Interviewer: Our starting design is a 74-residue minibinder against a ketosteroid isomerase-related protein from the Terrabacteria group.

Target: MTKNQEFFQKVNEAFASGDVDFLMENLAEDIQWEMVGNQKIQGKESVMEMLEPMRGVTLKDYVTNNIITHGNVAVIEGKMTVPDDGKDKTYAFCDIYKLHKFKNGKIKELTAFLIEVDEA

Starting binder: MSRESAELLLRNVRAIKAELEPSDVEYRADAERFIRFVEEAGRTGEGTARAVMSILFRYIGPVIMHLRERRRRQ

This is the structural model for those sequences.
Amino acid sequence: MTKNQEFFQKVNEAFASGDVDFLMENLAEDIQWEMVGNQKIQGKESVMEMLEPMRGVTLKDYVTNNIITHGNVAVIEGKMTVPDDGKDKTYAFCDIYKLHKFKNGKIKELTAFLIEVDEA
Amino acid sequence: MSRESAELLLRNVRAIKAELEPSDVEYRADAERFIRFVEEAGRTGEGTARAVMSILFRYIGPVIMHLRERRRRQ
């Protein structure tokens, strides 16, 4: 158990409970949030606007498959199934976080991979 | 997702959509697609934090950034 691993467990819990204030408090000013293949959002104010719609929204969280930390970098990966236009779709995700420093850092980078996985 | 959470998220996203102009055809379509997703997730009780955030980012993210850019230019 490391402090950074505990921090990212809290990050997951904040997403699940719509605790956007916790998330916003832990963003670096120059944060970059990228969904690879989709778009990149730069700057704390832009990321805060992206988070605001989720305020107070409480969700189940089946996504903590693995939380892997090394230094100021963390990876949260897993799978999720969601309804989509009357049909369930399964996605694999891999979110890579980088803190701006090793101890008591704030999130400076978030790189998200989201890939649809079908049984085909 | 509970019905209560779905109703809250729908209220928030509908407010965002209401800022779009009728000529913002593609942004409005993206917002409607996400709204239908949330309605279905609320009805079935499905939807995880990661799933909802990922799909929000995909469909509503561009809308939010478009509206932010419009406000900066005014």
């Amino acid at each position: 158990m490391t402090k950074n691993q505990e921090f990212f467990q809290k990050v997951n819990e904040a997403f699940a409970s719509g605790d956007v204030d916790f998330l916003m408090e832990n963003l670096a000013e120059d944060i970059q949030w990228e969904m690879v293949g989709n778009q990149k959002i730069q700057g704390k104010e832009s990321v805060m606007e992206m988070l605001e719609p989720m305020r107070g929204v409480t969700l189940k969280d089946y996504v903590t498959n693995n939380i892997i930390t090394h230094g100021n970098v963390a990876v949260i990966e897993g799978k999720m199934t969601v309804p989509d236009d009357g049909k369930d779709k399964t996605y694999a995700f891999c979110d890579i976080y980088k803190l701006h420093k090793f101890k008591n850092g704030k999130i400076k980078e978030l790189t998200a991979f989201l890939i649809e996985v079908d049984e085909a | 997702m509970s019905r209560e959470s779905a109703e809250l998220l729908l209220r928030n996203v509908r407010a965002i959509k209401a800022e779009l102009e009728p000529s913002d055809v593609e942004y409005r379509a993206d917002a409607e697609r996400f709204i239908r997703f949330v309605e279905e997730a609320g009805r079935t009780g499905e939807g995880t934090a990661r799933a909802v955030m990922s799909i929000l980012f995909r469909y509503i993210g561009p809308v939010i950034m478009h509206l932010r850019e419009r406000r900066r230019r005014q």

How does it sit?

Designer: Binder helix 3 lies across a hydrophobic surface including target F15, W33 and M54, while helix 1 covers target P53 and V57. All structures and binding changes here are computed predictions, not observations.

Interviewer: Each step modifies the baseline, the best design so far. Does M53->W impair binding?

Designer: No, predicted binding improves, and it becomes the baseline. In helix 3, tryptophan keeps methionine's contacts, reaches target L51 and hydrogen-bonds to target F15's backbone, probably filling this hydrophobic site better.

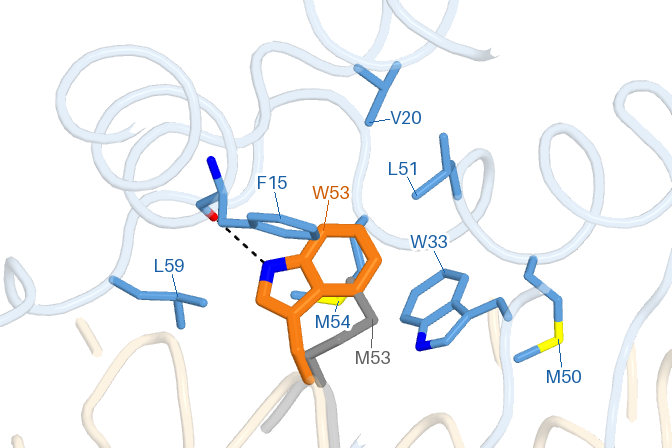
M53->W, old side chain gray and new orange, with target residues including F15, W33 and L51 in blue. Only one of the repeated predictions is pictured each time, with dashes for its possible hydrogen bonds; a bond that most other predictions lack is treated as absent in the text.

Interviewer: What does N12->Y + A41->T + A49->W do to complex formation?

Designer: It is predicted to be disfavoured. Binder positions 12 and 49 lose hydrogen bonds to the target backbone at P53 and K60, which tryptophan's new contacts apparently cannot repay.

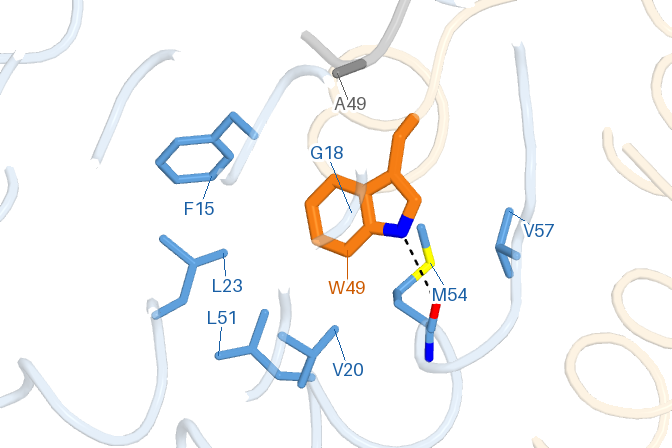
A49->W beside target F15, V20 and M54.

Interviewer: Would L9->F + N12->Y + R68->P hold the target more firmly?

Designer: No, far less firmly in the prediction. No reliable pose emerges, though proline could disrupt helix 3 and cannot keep arginine's salt bridges to target E45 and E49.

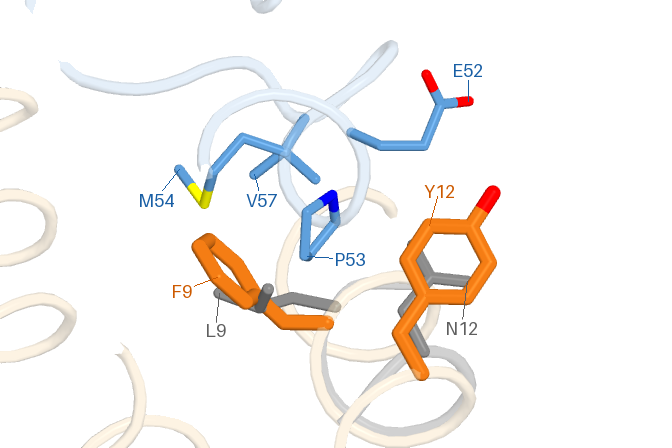
L9->F + N12->Y, overlaid on the earlier pose, near target P53, M54 and V57.

Interviewer: Say we introduce T48->N + L56->F + R58->E. Gain, loss or no real change?

Designer: A predicted gain, and all three carry forward. In helix 3, F56 spans target P53 and M54, where leucine met only M54. Binder G47 also gains a backbone hydrogen bond with target K60. No single substitution can take the credit.

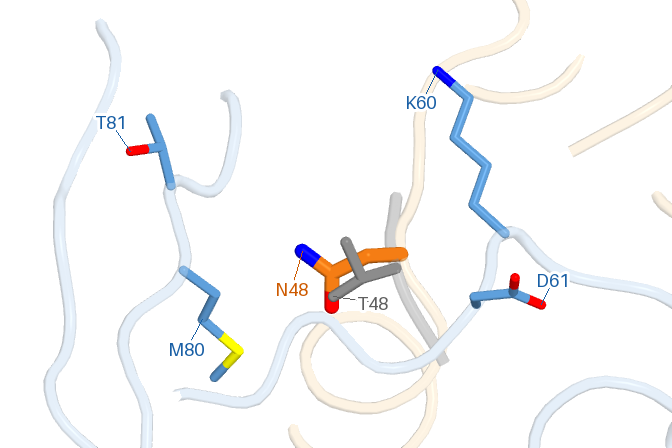
T48->N near target K60, D61 and M80.

Interviewer: Does E19->Q + S23->D + S54->Y retain less affinity than the baseline?

Designer: Yes, predicted affinity falls. Binder positions 19 and 23 stay off the target, while tyrosine reaches target M35, F93 and D95, well beyond serine. Those added contacts don't explain the decline.

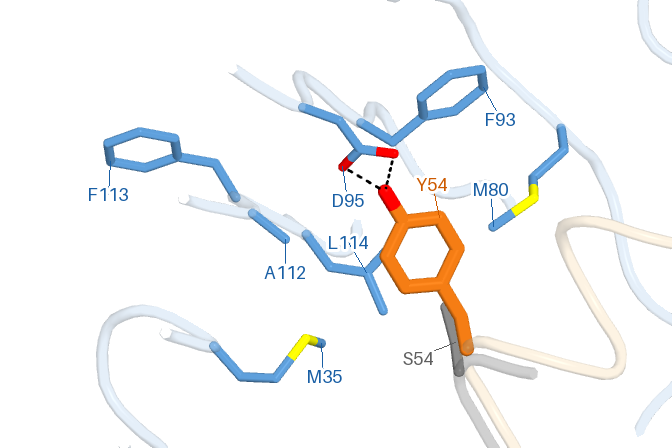
S54->Y among target M35, F93 and D95.

Interviewer: Could G47->W + A49->M + R68->K cost some grip?

Designer: Yes, the modelled grip loosens. Replacing the loop glycine removes its backbone bond with target K60, position 49 loses its own, and lysine lacks arginine's hydrogen bond to target S46.

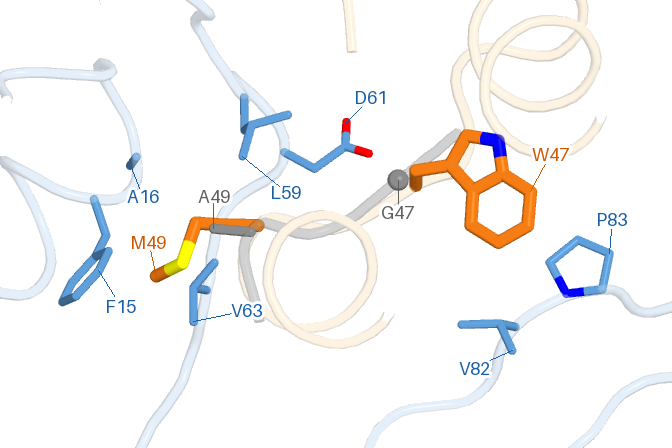
G47->W + A49->M near target F15, L59, V82 and P83.

Interviewer: Does N12->F + R50->D + F57->L impair binding?

Designer: Yes, predicted binding is impaired, and the pose shifts. Aspartate turns a salt bridge with target D95 into likely repulsion, F12 loses the bond to target P53, and L57 no longer reaches target M50.

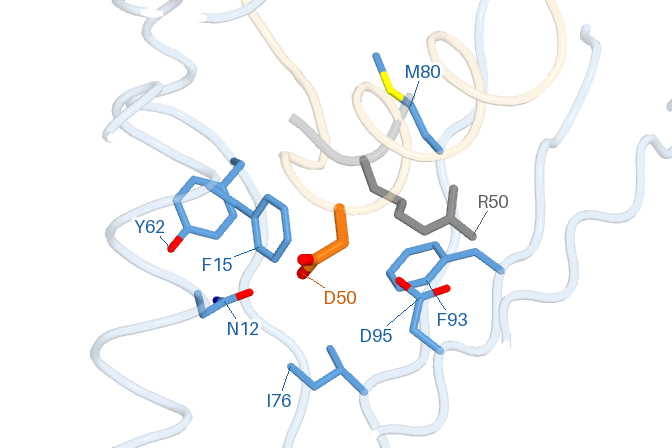
R50->D near target F93 and D95.

Interviewer: How does E19->Q + A41->L + W53->M affect complex formation?

Designer: It is predicted to be strongly disfavoured. Leucine gains target P83, but methionine surrenders target L51 and the bond to target F15. Given tryptophan's earlier benefit, that reversal probably contributes.

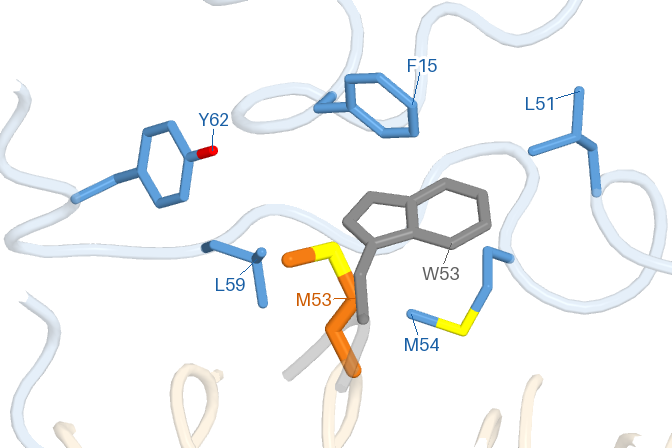
W53->M beside target F15, L51 and M54.

Interviewer: Would the binder hold more firmly with S5->N + V52->W + W53->F?

Designer: No, the predicted hold is far weaker. N5 keeps serine's bond to target T58, and W52 adds contacts. F53 remains aromatic but cannot donate a hydrogen bond to target F15, suggesting that a ring alone may not suffice.

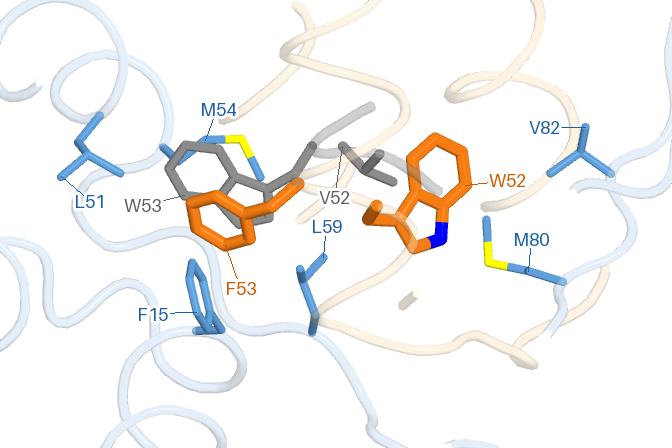
V52->W + W53->F among target F15, L59, M80 and V82.

Interviewer: Take I55->F + Y59->D + P62->R. Gain, loss or neither?

Designer: A computed gain, making this the baseline. In helix 3, F55 rests against target V82 and Y91, where isoleucine only grazed V82. D59 and R62 make little or no contact, so the ring is a plausible contributor, though it isn't isolated.

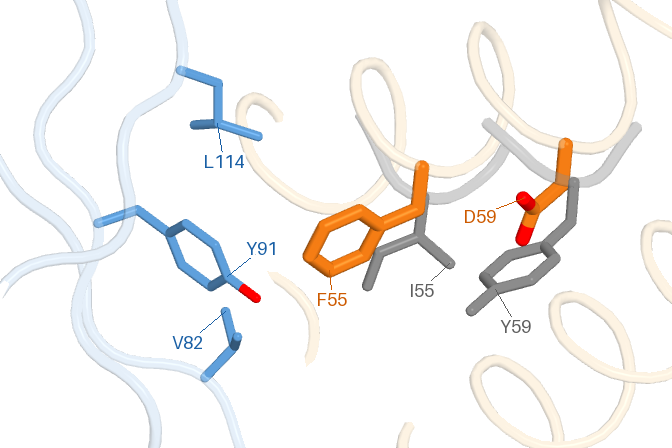
I55->F + Y59->D with target V82, Y91 and L114.

Interviewer: Does L9->R + G47->E + F57->H leave less affinity?

Designer: Yes, far less is predicted. The complex cannot be placed reliably. Binder L9 and F57 cover largely hydrophobic patches that probably suit polar replacements poorly, and glutamate may constrain the loop.

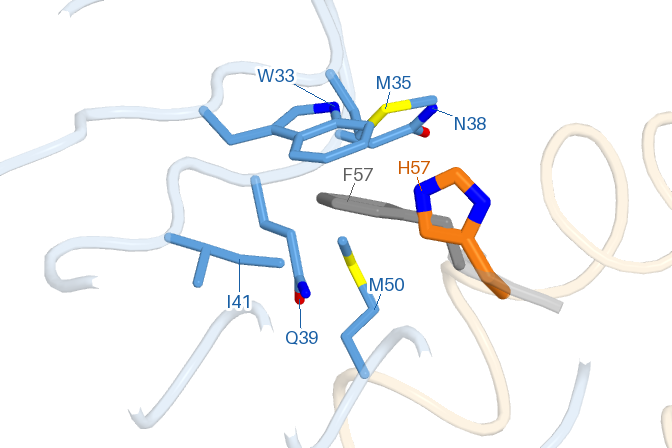
F57->H with target W33, M35 and I41.

Interviewer: Could M1->Y loosen the grip?

Designer: Yes, greatly, by prediction. Either residue at the binder's tip touches target L59. Contacts shift elsewhere, but don't explain so large a loss.

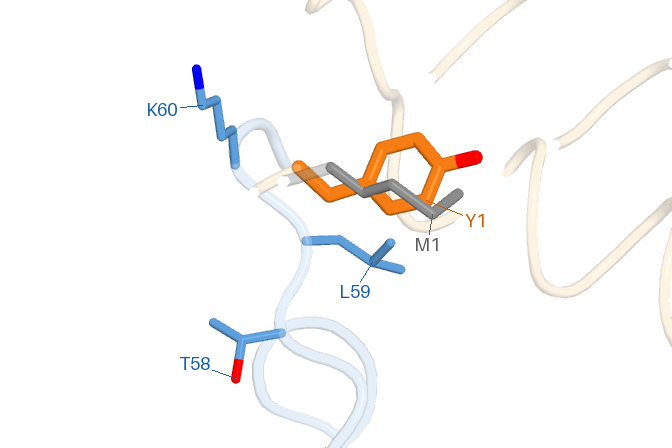
M1->Y near target T58, L59 and K60.

Interviewer: Does N12->F alone impair binding?

Designer: Yes, predicted binding drops sharply, with no dependable pose. Asparagine ties helix 1 to the backbone of target P53 through a hydrogen bond that phenylalanine cannot make. That likely cause also fits the tyrosine variants.

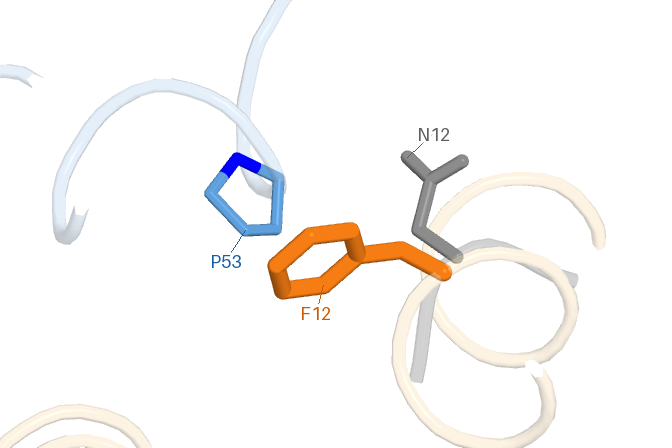
N12->F, overlaid on the earlier pose, beside target P53.

Interviewer: What is expected for complex formation with G61->D?

Designer: It is predicted to be disfavoured. Aspartate bonds to target Q39 and meets target I41 and M50, where glycine made little contact. Pressing a charge from helix 3 against hydrophobic residues may outweigh the bond.

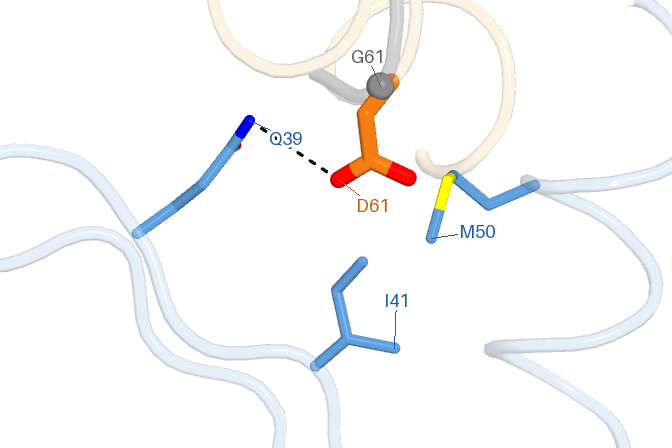
G61->D beside target Q39, I41 and M50.

Interviewer: Would F56->V give a firmer hold?

Designer: No, the modelled hold weakens. Phenylalanine covers target M50, P53 and M54, whereas valine reaches only M54, so this patch seems to reward a broad side chain.

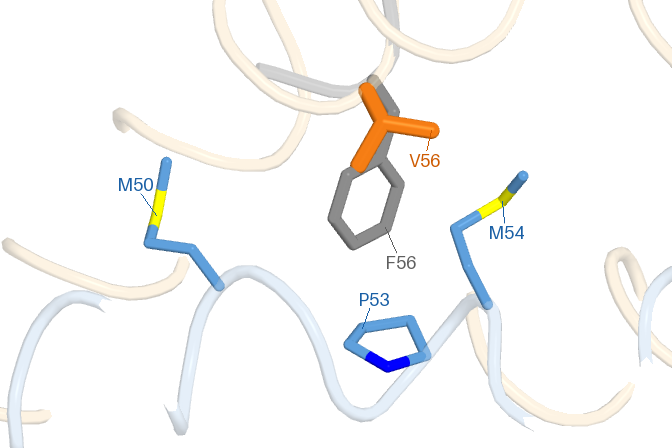
F56->V with target M50, P53 and M54.

Interviewer: Say we make R50->N. Gain, loss or no real change?

Designer: No real change is predicted, so the baseline stays. Asparagine loses the salt bridge to target D95 but retains target M80 and F93 and bonds to target V63's backbone, perhaps compensating.

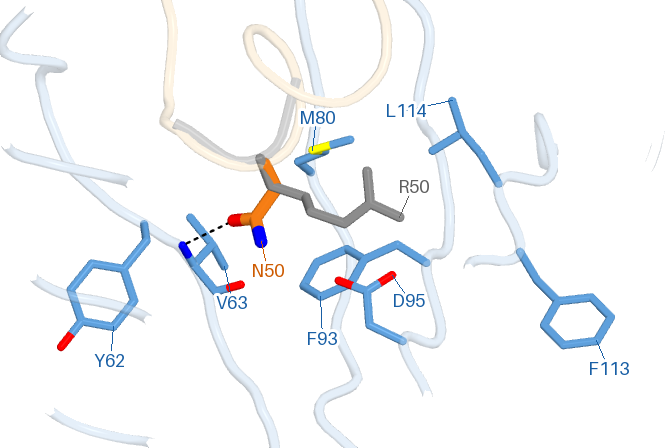
R50->N among target V63, F93 and D95.

Interviewer: Does S5->M + A49->V + R68->Y retain less affinity?

Designer: No, predicted affinity is about the same, and the baseline stands. Binder position 5 loses its hydrogen bond and position 68 its salt bridges, though both keep contact. Valine's backbone bonds with target D61 instead of K60, possibly preserving the anchor.

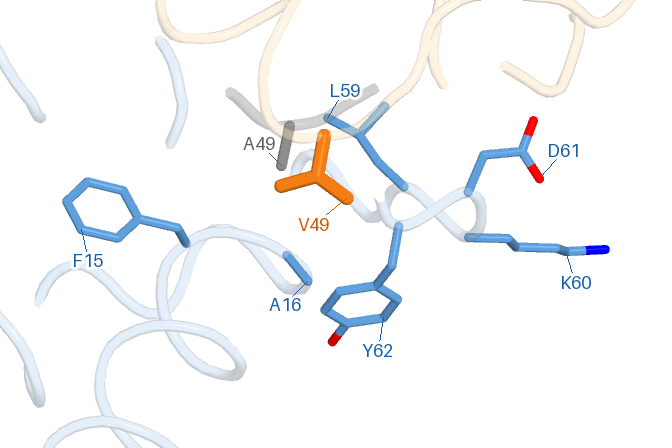
A49->V near target A16, K60 and D61.

Interviewer: Could V13->A + E46->L + S54->Y cost some grip?

Designer: Yes, the computed grip loosens. Binder position 13 stays off the target, leucine adds target V82, and tyrosine again reaches target F93 and D95. The contacts offer no clear cause, although both steps containing this tyrosine fare worse.

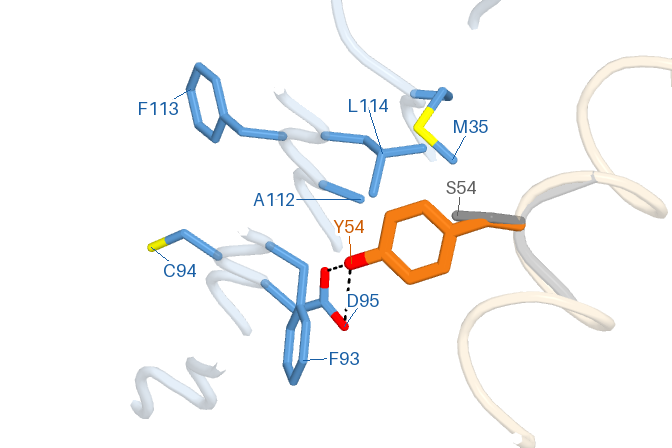
S54->Y beside target F93, D95 and L114.

Interviewer: Which design is best overall?

Designer: The one carrying M53->W, T48->N + L56->F + R58->E, and I55->F + Y59->D + P62->R. It is predicted to bind far better than the start, with a confidently modelled interface.

Final binder: MSRESAELLLRNVRAIKAELEPSDVEYRADAERFIRFVEEAGRTGEGNARAVWSFFFEDIGRVIMHLRERRRRQ

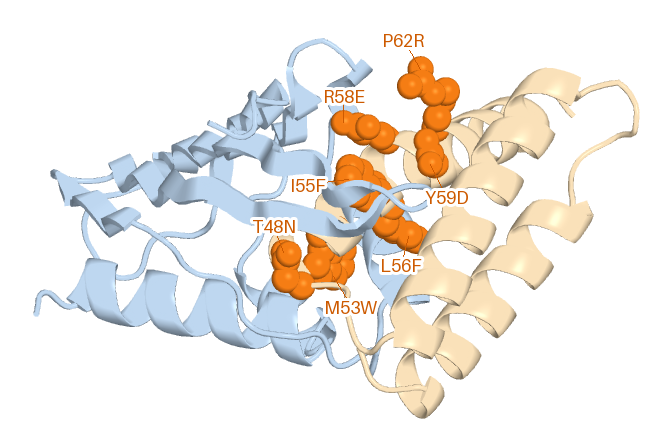
The final complex, target pale blue and binder pale orange, with side chains that differ from the start as orange spheres.

Interviewer: What does this target want from a binder?

Designer: The predictions favor an aromatic helix 3. Tryptophan at binder position 53 combines packing with a bond to target F15, and phenylalanine at 56 covers target M50, P53 and M54. Phenylalanines at 55 and 57 look useful too, although that evidence comes from combined substitutions.

They also favor keeping binder M1, N12 with its bond to the target backbone, and G61. More tentatively, position 9 suits leucine, and 47, 49 and 54 suit small residues. The salt bridges from binder R50 and R68 appear replaceable.

In the binder, the predictions argue against aromatics at 12, tyrosine at 1, valine at 56 and aspartate at 61, and less directly against aspartate at 50, tyrosine at 54 and proline at 68. Extra contacts alone do not ensure better predicted binding.